# Nanobody design against a YokE-like PH domain

The target is a YokE-like PH domain-containing protein from Clostridia.

Target sequence: MAIKIYTENFPEKIMEKLFSNHVISQKDDILAVYVNTFLGHINDACIITPEKIIQWINKRNAVERKVLSFKKIKDITYEEKGLYGYINYHLSTKKTFVIKLNRQDGEKFYNLSRETWEKSEE

Starting nanobody, numbered sequentially along the chain: EVQLVESGGGLVQPGGSLRLSCAASGFTISDYTIAWFRQAPGKEREGVSGINTDIETIYYADSVKGRFTISSDNAKNTVYLQMNSLRPEDTAVYYCARKSEDDDSDDLFGGFDYWGKGTLVTVSS

In silico complex, binder last:
Amino acid sequence: MAIKIYTENFPEKIMEKLFSNHVISQKDDILAVYVNTFLGHINDACIITPEKIIQWINKRNAVERKVLSFKKIKDITYEEKGLYGYINYHLSTKKTFVIKLNRQDGEKFYNLSRETWEKSEE
Amino acid sequence: EVQLVESGGGLVQPGGSLRLSCAASGFTISDYTIAWFRQAPGKEREGVSGINTDIETIYYADSVKGRFTISSDNAKNTVYLQMNSLRPEDTAVYYCARKSEDDDSDDLFGGFDYWGKGTLVTVSS
Repeated sequence: MAIKIYTENFPEKIMEKLFSNHVISQKDDILAVYVNTFLGHINDACIITPEKIIQWINKRNAVERKVLSFKKIKDITYEEKGLYGYINYHLSTKKTFVIKLNRQDGEKFYNLSRETWEKSEE
Repeated sequence: EVQLVESGGGLVQPGGSLRLSCAASGFTISDYTIAWFRQAPGKEREGVSGINTDIETIYYADSVKGRFTISSDNAKNTVYLQMNSLRPEDTAVYYCARKSEDDDSDDLFGGFDYWGKGTLVTVSS
């Protein structure tokens, strides 16, 4: 199992997998990519763009793609528990969307999410 | 009264395409998860795809990913299922359903409380 965050020099093979799994499209402006791979397959991914967060999860017997527009986010908080970092995206509807990342990478991805979101609110 | 009405079913050859519609009334589709299910003769009902436009979530069963596309038109209060590259095993009655507001489980295809009557899709030579 391999977990990586990219903010530049995105590996061609990773980007090809994200396109072929319909996680991203050519019109997406990619600022950061978190991927978790196993045996050459993407288990889950999270993408930061100027306008939104994209999460993709390969679940048992299904694939799920979530898109969180920064316009719908009220706040972003971060906490660490055990081996994981949890990024909490608090929506205007009072619902909370949670991304669970490797602890060693969680704060970095949280900071990128928050910085991008704050810029989108200018 | 909450209602979900499916349409667009029919007979199509293998490799063909169909577009199903789910017209909702009595509620606003953008406030809920709406999903498509199907039931083939002699089989258990299974989930196909779901959408929640509030958090822009879309999901697909592995058997249909890459071939089926779910979408919505919130102004028409309607959810669509575009079915491409159809196969005989896609033959089923297709239902749309609304997920309960009280369900917060991680089961993508569980907790649905309102169902349409279904529309028949037959894929045959």

None of these binders has been made or tested, so every structure and binding effect here is a prediction.

## Mutant 1

Problem: With the starting nanobody as the template, what does I55W+T57W do in CDR2?

Solution: Predicted binding is weaker. In the template, I55 rests against target L91, and T57 against target E64 and K66. The mutant cannot be placed reliably on the target. Tryptophan may be too bulky at one or both sites.

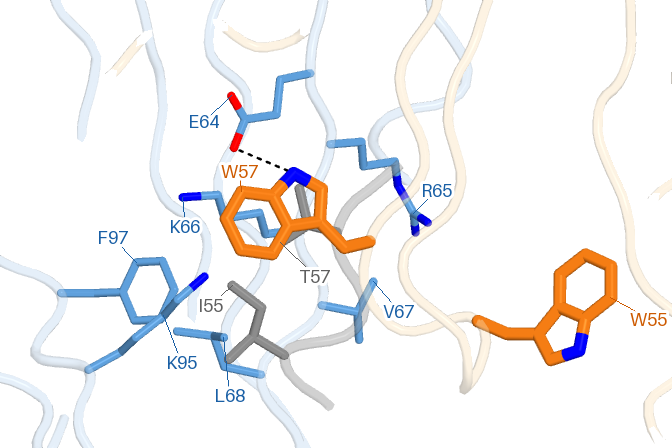
I55W and T57W near target strand residues E64 to L68, with old side chains gray, new ones orange and target residues blue. These views use one predicted model apiece and draw its polar contacts as dashes; the description keeps to bonds found in a majority of the models.

## Mutant 2

Problem: How do the smaller, polar CDR2 replacements I55T+Y59N fare?

Solution: They weaken predicted binding, and no dependable pose emerges. The template's I55 meets target L91 and its Y59 lies against target E64. Both replacements remove nonpolar surface, a plausible cause, though their effects cannot be separated.

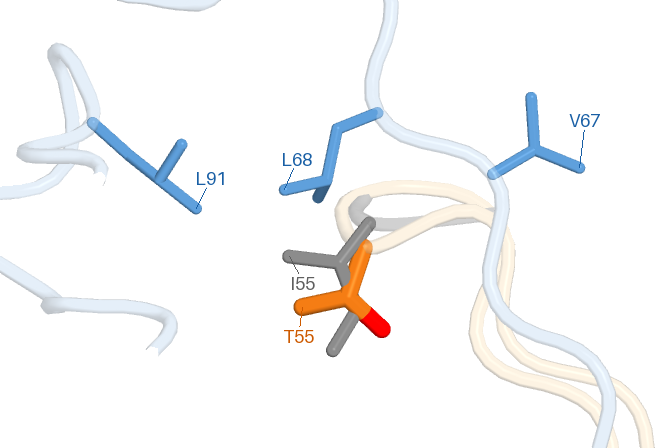
I55T, laid onto the template's pose, with target V67, L68 and L91.

## Mutant 3

Problem: What follows from T53Y+E56D+T57Y, all in CDR2?

Solution: Weaker predicted binding follows. Binder T53 only grazes target K72, but E56 pairs its backbone with target V67, and T57 lies on the same strand. The mutant's placement is uncertain. Added rings could crowd this pairing, or the shorter aspartate could support it less well.

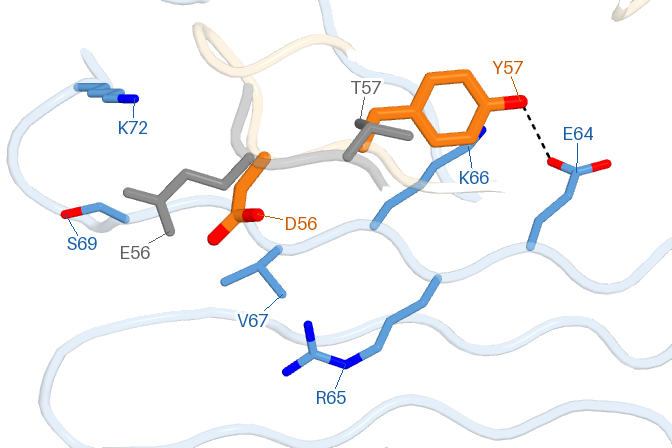
E56D and T57Y with target E64 to V67, S69 and K72.

## Mutant 4

Problem: What happens when E56L+K99R+L108P alters CDR2 and CDR3 together?

Solution: Binding is predicted to weaken, with no trustworthy pose. In the template, E56 leans on target V67, L108 touches target K59, and K99 has no lasting contact. Proline restricts the backbone and might reshape CDR3, but any of the replacements could be responsible.

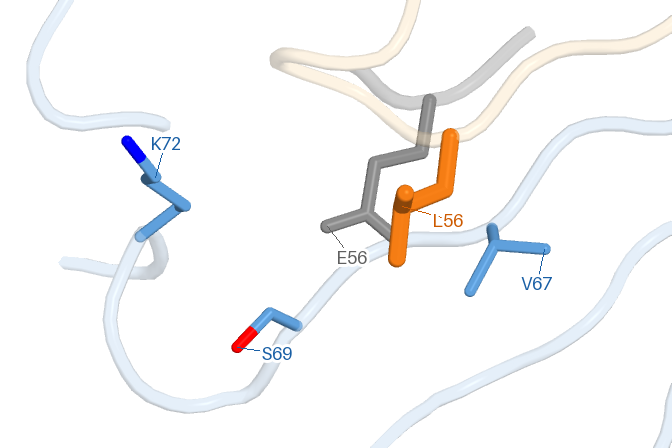
E56L with target V67, S69 and K72.

## Mutant 5

Problem: What does E56M do alone?

Solution: It gives weaker predicted binding. Binder E56 both hydrogen-bonds to target V67 through the backbone and packs against it, whereas the mutant has no reliable pose. Methionine could make the same backbone bond, so the side chain seems to matter. Glutamate's charge may suit this lysine-rich surface, although no salt bridge is seen.

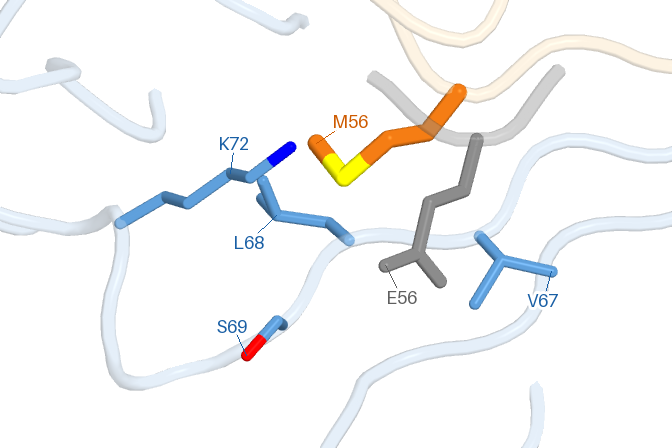
E56M with target V67, L68, S69 and K72.

## Mutant 6

Problem: Y59F+D106E removes a hydroxyl in CDR2 and lengthens an acid in CDR3. What is the effect?

Solution: Predicted binding is stronger, and this mutant becomes the template. Binder F59 rests on target E64 as tyrosine did, and E106, like the aspartate, only brushes target K59. These contacts do not explain the gain, and neither replacement can be credited alone.

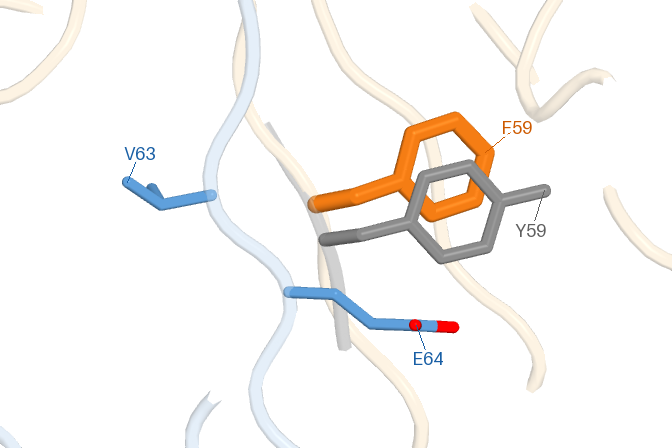
Y59F with target V63 and E64.

## Mutant 7

Problem: How does T57Y+F59M compare with the new template?

Solution: Its predicted binding is much weaker. Binder T57 and F59 both lie against target E64, with T57 also reaching target K66, and replacing them leaves the pose unresolved. A large ring at 57 may fit poorly here, but methionine's share is unknown.

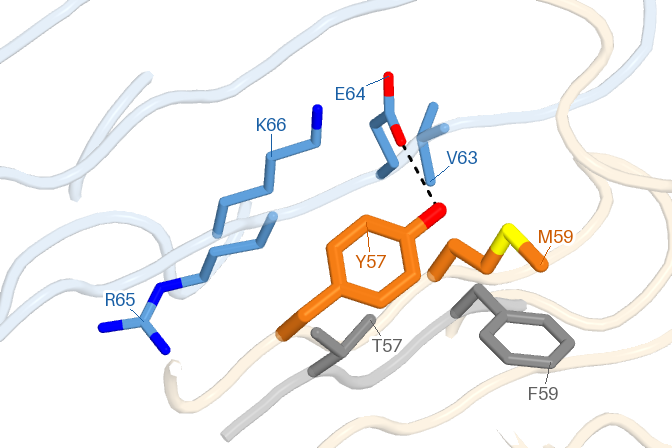
T57Y and F59M with target V63 to K66.

## Mutant 8

Problem: What comes of T57I+F59Y+L108P, which restores the starting tyrosine?

Solution: Binding is predicted to be far weaker, and no convincing pose is found. All three template residues touch target E64, and L108 also meets target K59. Tyrosine at 59 allowed a pose in the starting design, so suspicion falls more on isoleucine or proline.

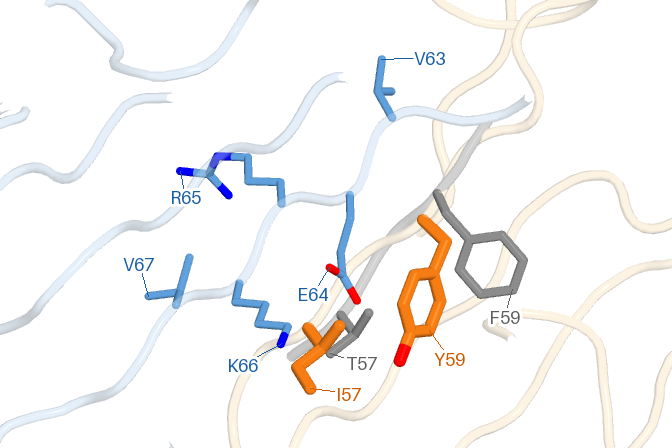
T57I and F59Y with target V63 to V67.

## Mutant 9

Problem: What does E56T+L108Y do, with a smaller residue in CDR2 and a larger one in CDR3?

Solution: Predicted binding becomes much weaker. The template sets E56 against target V67, and L108 against target K59 and E64, while the mutant has no settled placement. Losing glutamate may be enough to hurt, as E56M suggests, and tyrosine could add crowding.

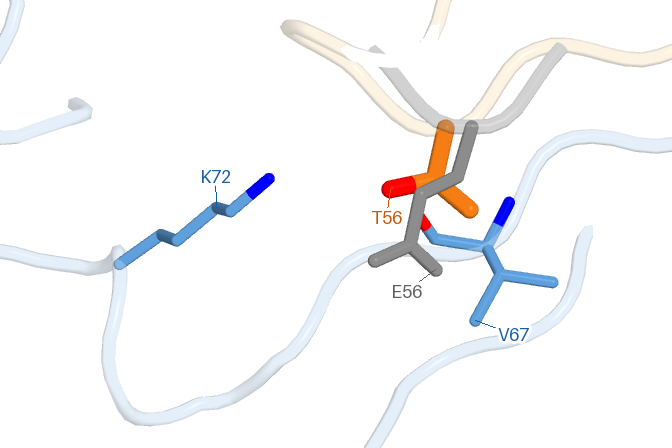
E56T with target V67 and K72.

## Mutant 10

Problem: How does CDR2 respond to D54I+I58F+F59L?

Solution: The result is stronger predicted binding and a new template. Binder I54 keeps the backbone hydrogen bond to target K72 and adds packing on target K95, probably along lysine's hydrocarbon stem. F58 retains backbone pairing with target R65, and L59 still covers target E64.

Elsewhere, binder D31 and E106 gain backbone hydrogen bonds to target K95 and R60, respectively, and I55 reaches target K66. Binder D62 loses its bond to the backbone of target A62. The gain belongs to the replacements jointly.

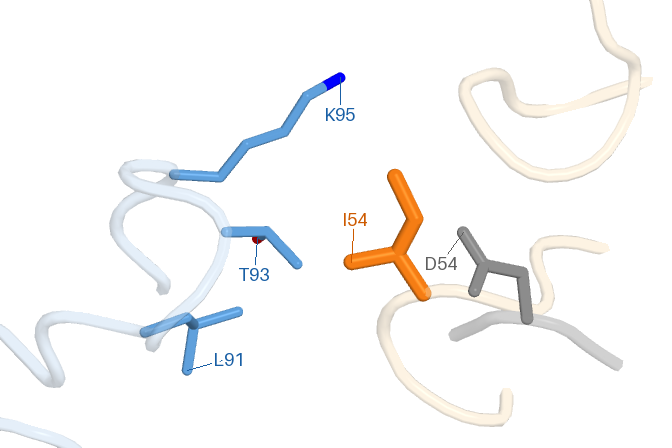
D54I with target L91, T93 and K95.

## Mutant 11

Problem: What is the effect of T53S+L59F+L108M across CDR2 and CDR3?

Solution: Predicted binding is far weaker, without a credible pose. In the template, T53 hardly reaches target K72, L59 lies on target E64, and L108 nestles against target I57, A62 and E64. Changing either leucine could disturb the fit around that glutamate.

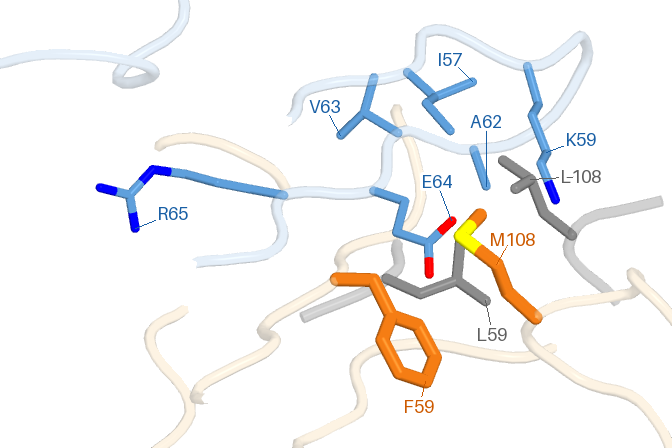
L108M and L59F with target I57, K59 and A62 to R65.

## Mutant 12

Problem: What happens with L59F by itself?

Solution: This replacement makes predicted binding much weaker. The ring still touches target E64, but binder D31 loses its backbone bond to target K95. Binder E106 loses both its backbone bond to target R60 and its salt bridge with target K100. The larger residue may shift the whole nanobody. Phenylalanine served in an earlier template, so its fit may depend on its neighbors.

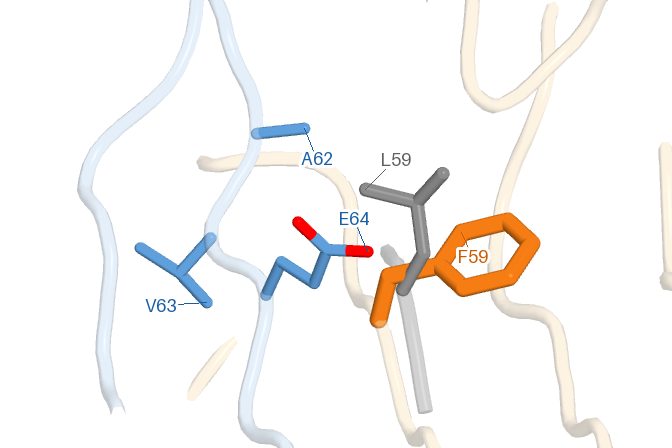
L59F with target A62, V63 and E64.

## Mutant 13

Problem: I54D+D107Y restores an acid in CDR2 and removes one from CDR3. How does it fare?

Solution: Predicted binding is weaker. Binder D54 keeps the backbone bond to target K72 and trades packing on target K95 for a salt bridge. Y107 lies against target R60, which aspartate only skimmed. However, binder I55 leaves target K66, binder K65 leaves target V63, and E106 loses its backbone bond to target R60. The new contacts apparently do not repay these losses.

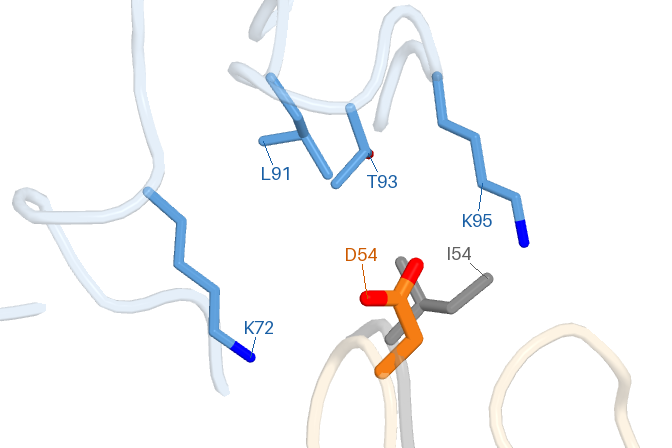
I54D with target K72, L91, T93 and K95.

## Mutant 14

Problem: Does moving a side-chain branch, as I54L does, matter?

Solution: Yes, predicted binding is stronger, and the template now carries L54. Leucine preserves the backbone bond to target K72 and the packing on target K95, and also reaches target L91. Branching farther from the backbone probably fits this nonpolar patch better, outweighing the loss of binder E106's backbone bond to target R60.

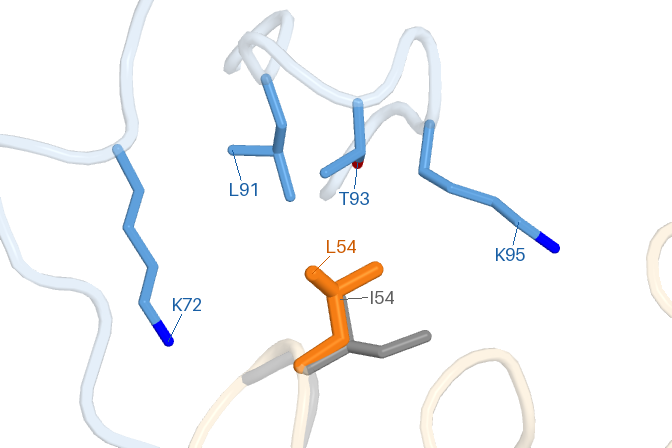
I54L with target K72, L91, T93 and K95.

## Mutant 15

Problem: What does L54D+E56L+F58T do to CDR2?

Solution: Far weaker binding is predicted. Binder D54 forms a salt bridge with target K95 but gives up leucine's packing and the backbone bond to target K72. L56 and T58 keep their backbone pairing with target V67 and R65, though the packing on V67 disappears. Pairing alone seems insufficient without well-fitted side chains.

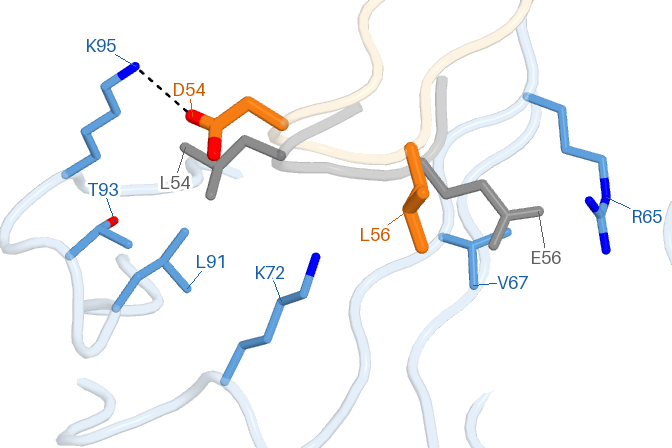
L54D and E56L with target R65, V67, K72, L91, T93 and K95.

## What this target wants

Mutant 14 is the best design, carrying D54L+I58F+Y59L+D106E relative to the start. Its predicted binding is far stronger than the starting nanobody's, and its modelled interface has moderate confidence.

Final sequence: EVQLVESGGGLVQPGGSLRLSCAASGFTISDYTIAWFRQAPGKEREGVSGINTLIETFLYADSVKGRFTISSDNAKNTVYLQMNSLRPEDTAVYYCARKSEDDDSEDLFGGFDYWGKGTLVTVSS

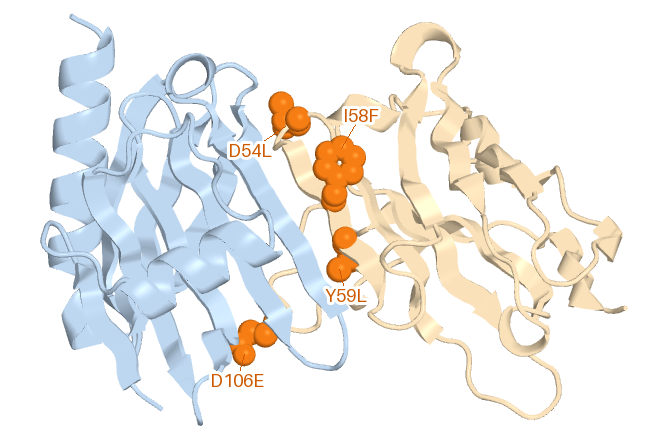
The final complex, with the target pale blue, the binder pale orange and side chains that differ from the start as orange spheres.

The predictions favor a binder that lies along the target's strand, with binder E56, F58 and framework Y60 pairing backbones with target V67, R65 and V63. Framework D62 extends the pairing to target loop residue N61.

Side chains then appear to decide the fit. Single replacements support leucine over isoleucine at binder 54, against target L91 and K95; leucine over phenylalanine at 59, against target E64; and glutamate over methionine at 56. Less direct evidence favors keeping hydrophobic I55 against target L68, L91 and F97, small T57 against target E64 and K66, and L108 against target I57, A62 and E64. In CDR3, acidic E101 and E106 form salt bridges with target K95 and K100.

The predictions argue against large rings at binder 55 or 57, proline at 108, and trading leucine's packing at 54 for an aspartate salt bridge, although these changes appear only in combination with others.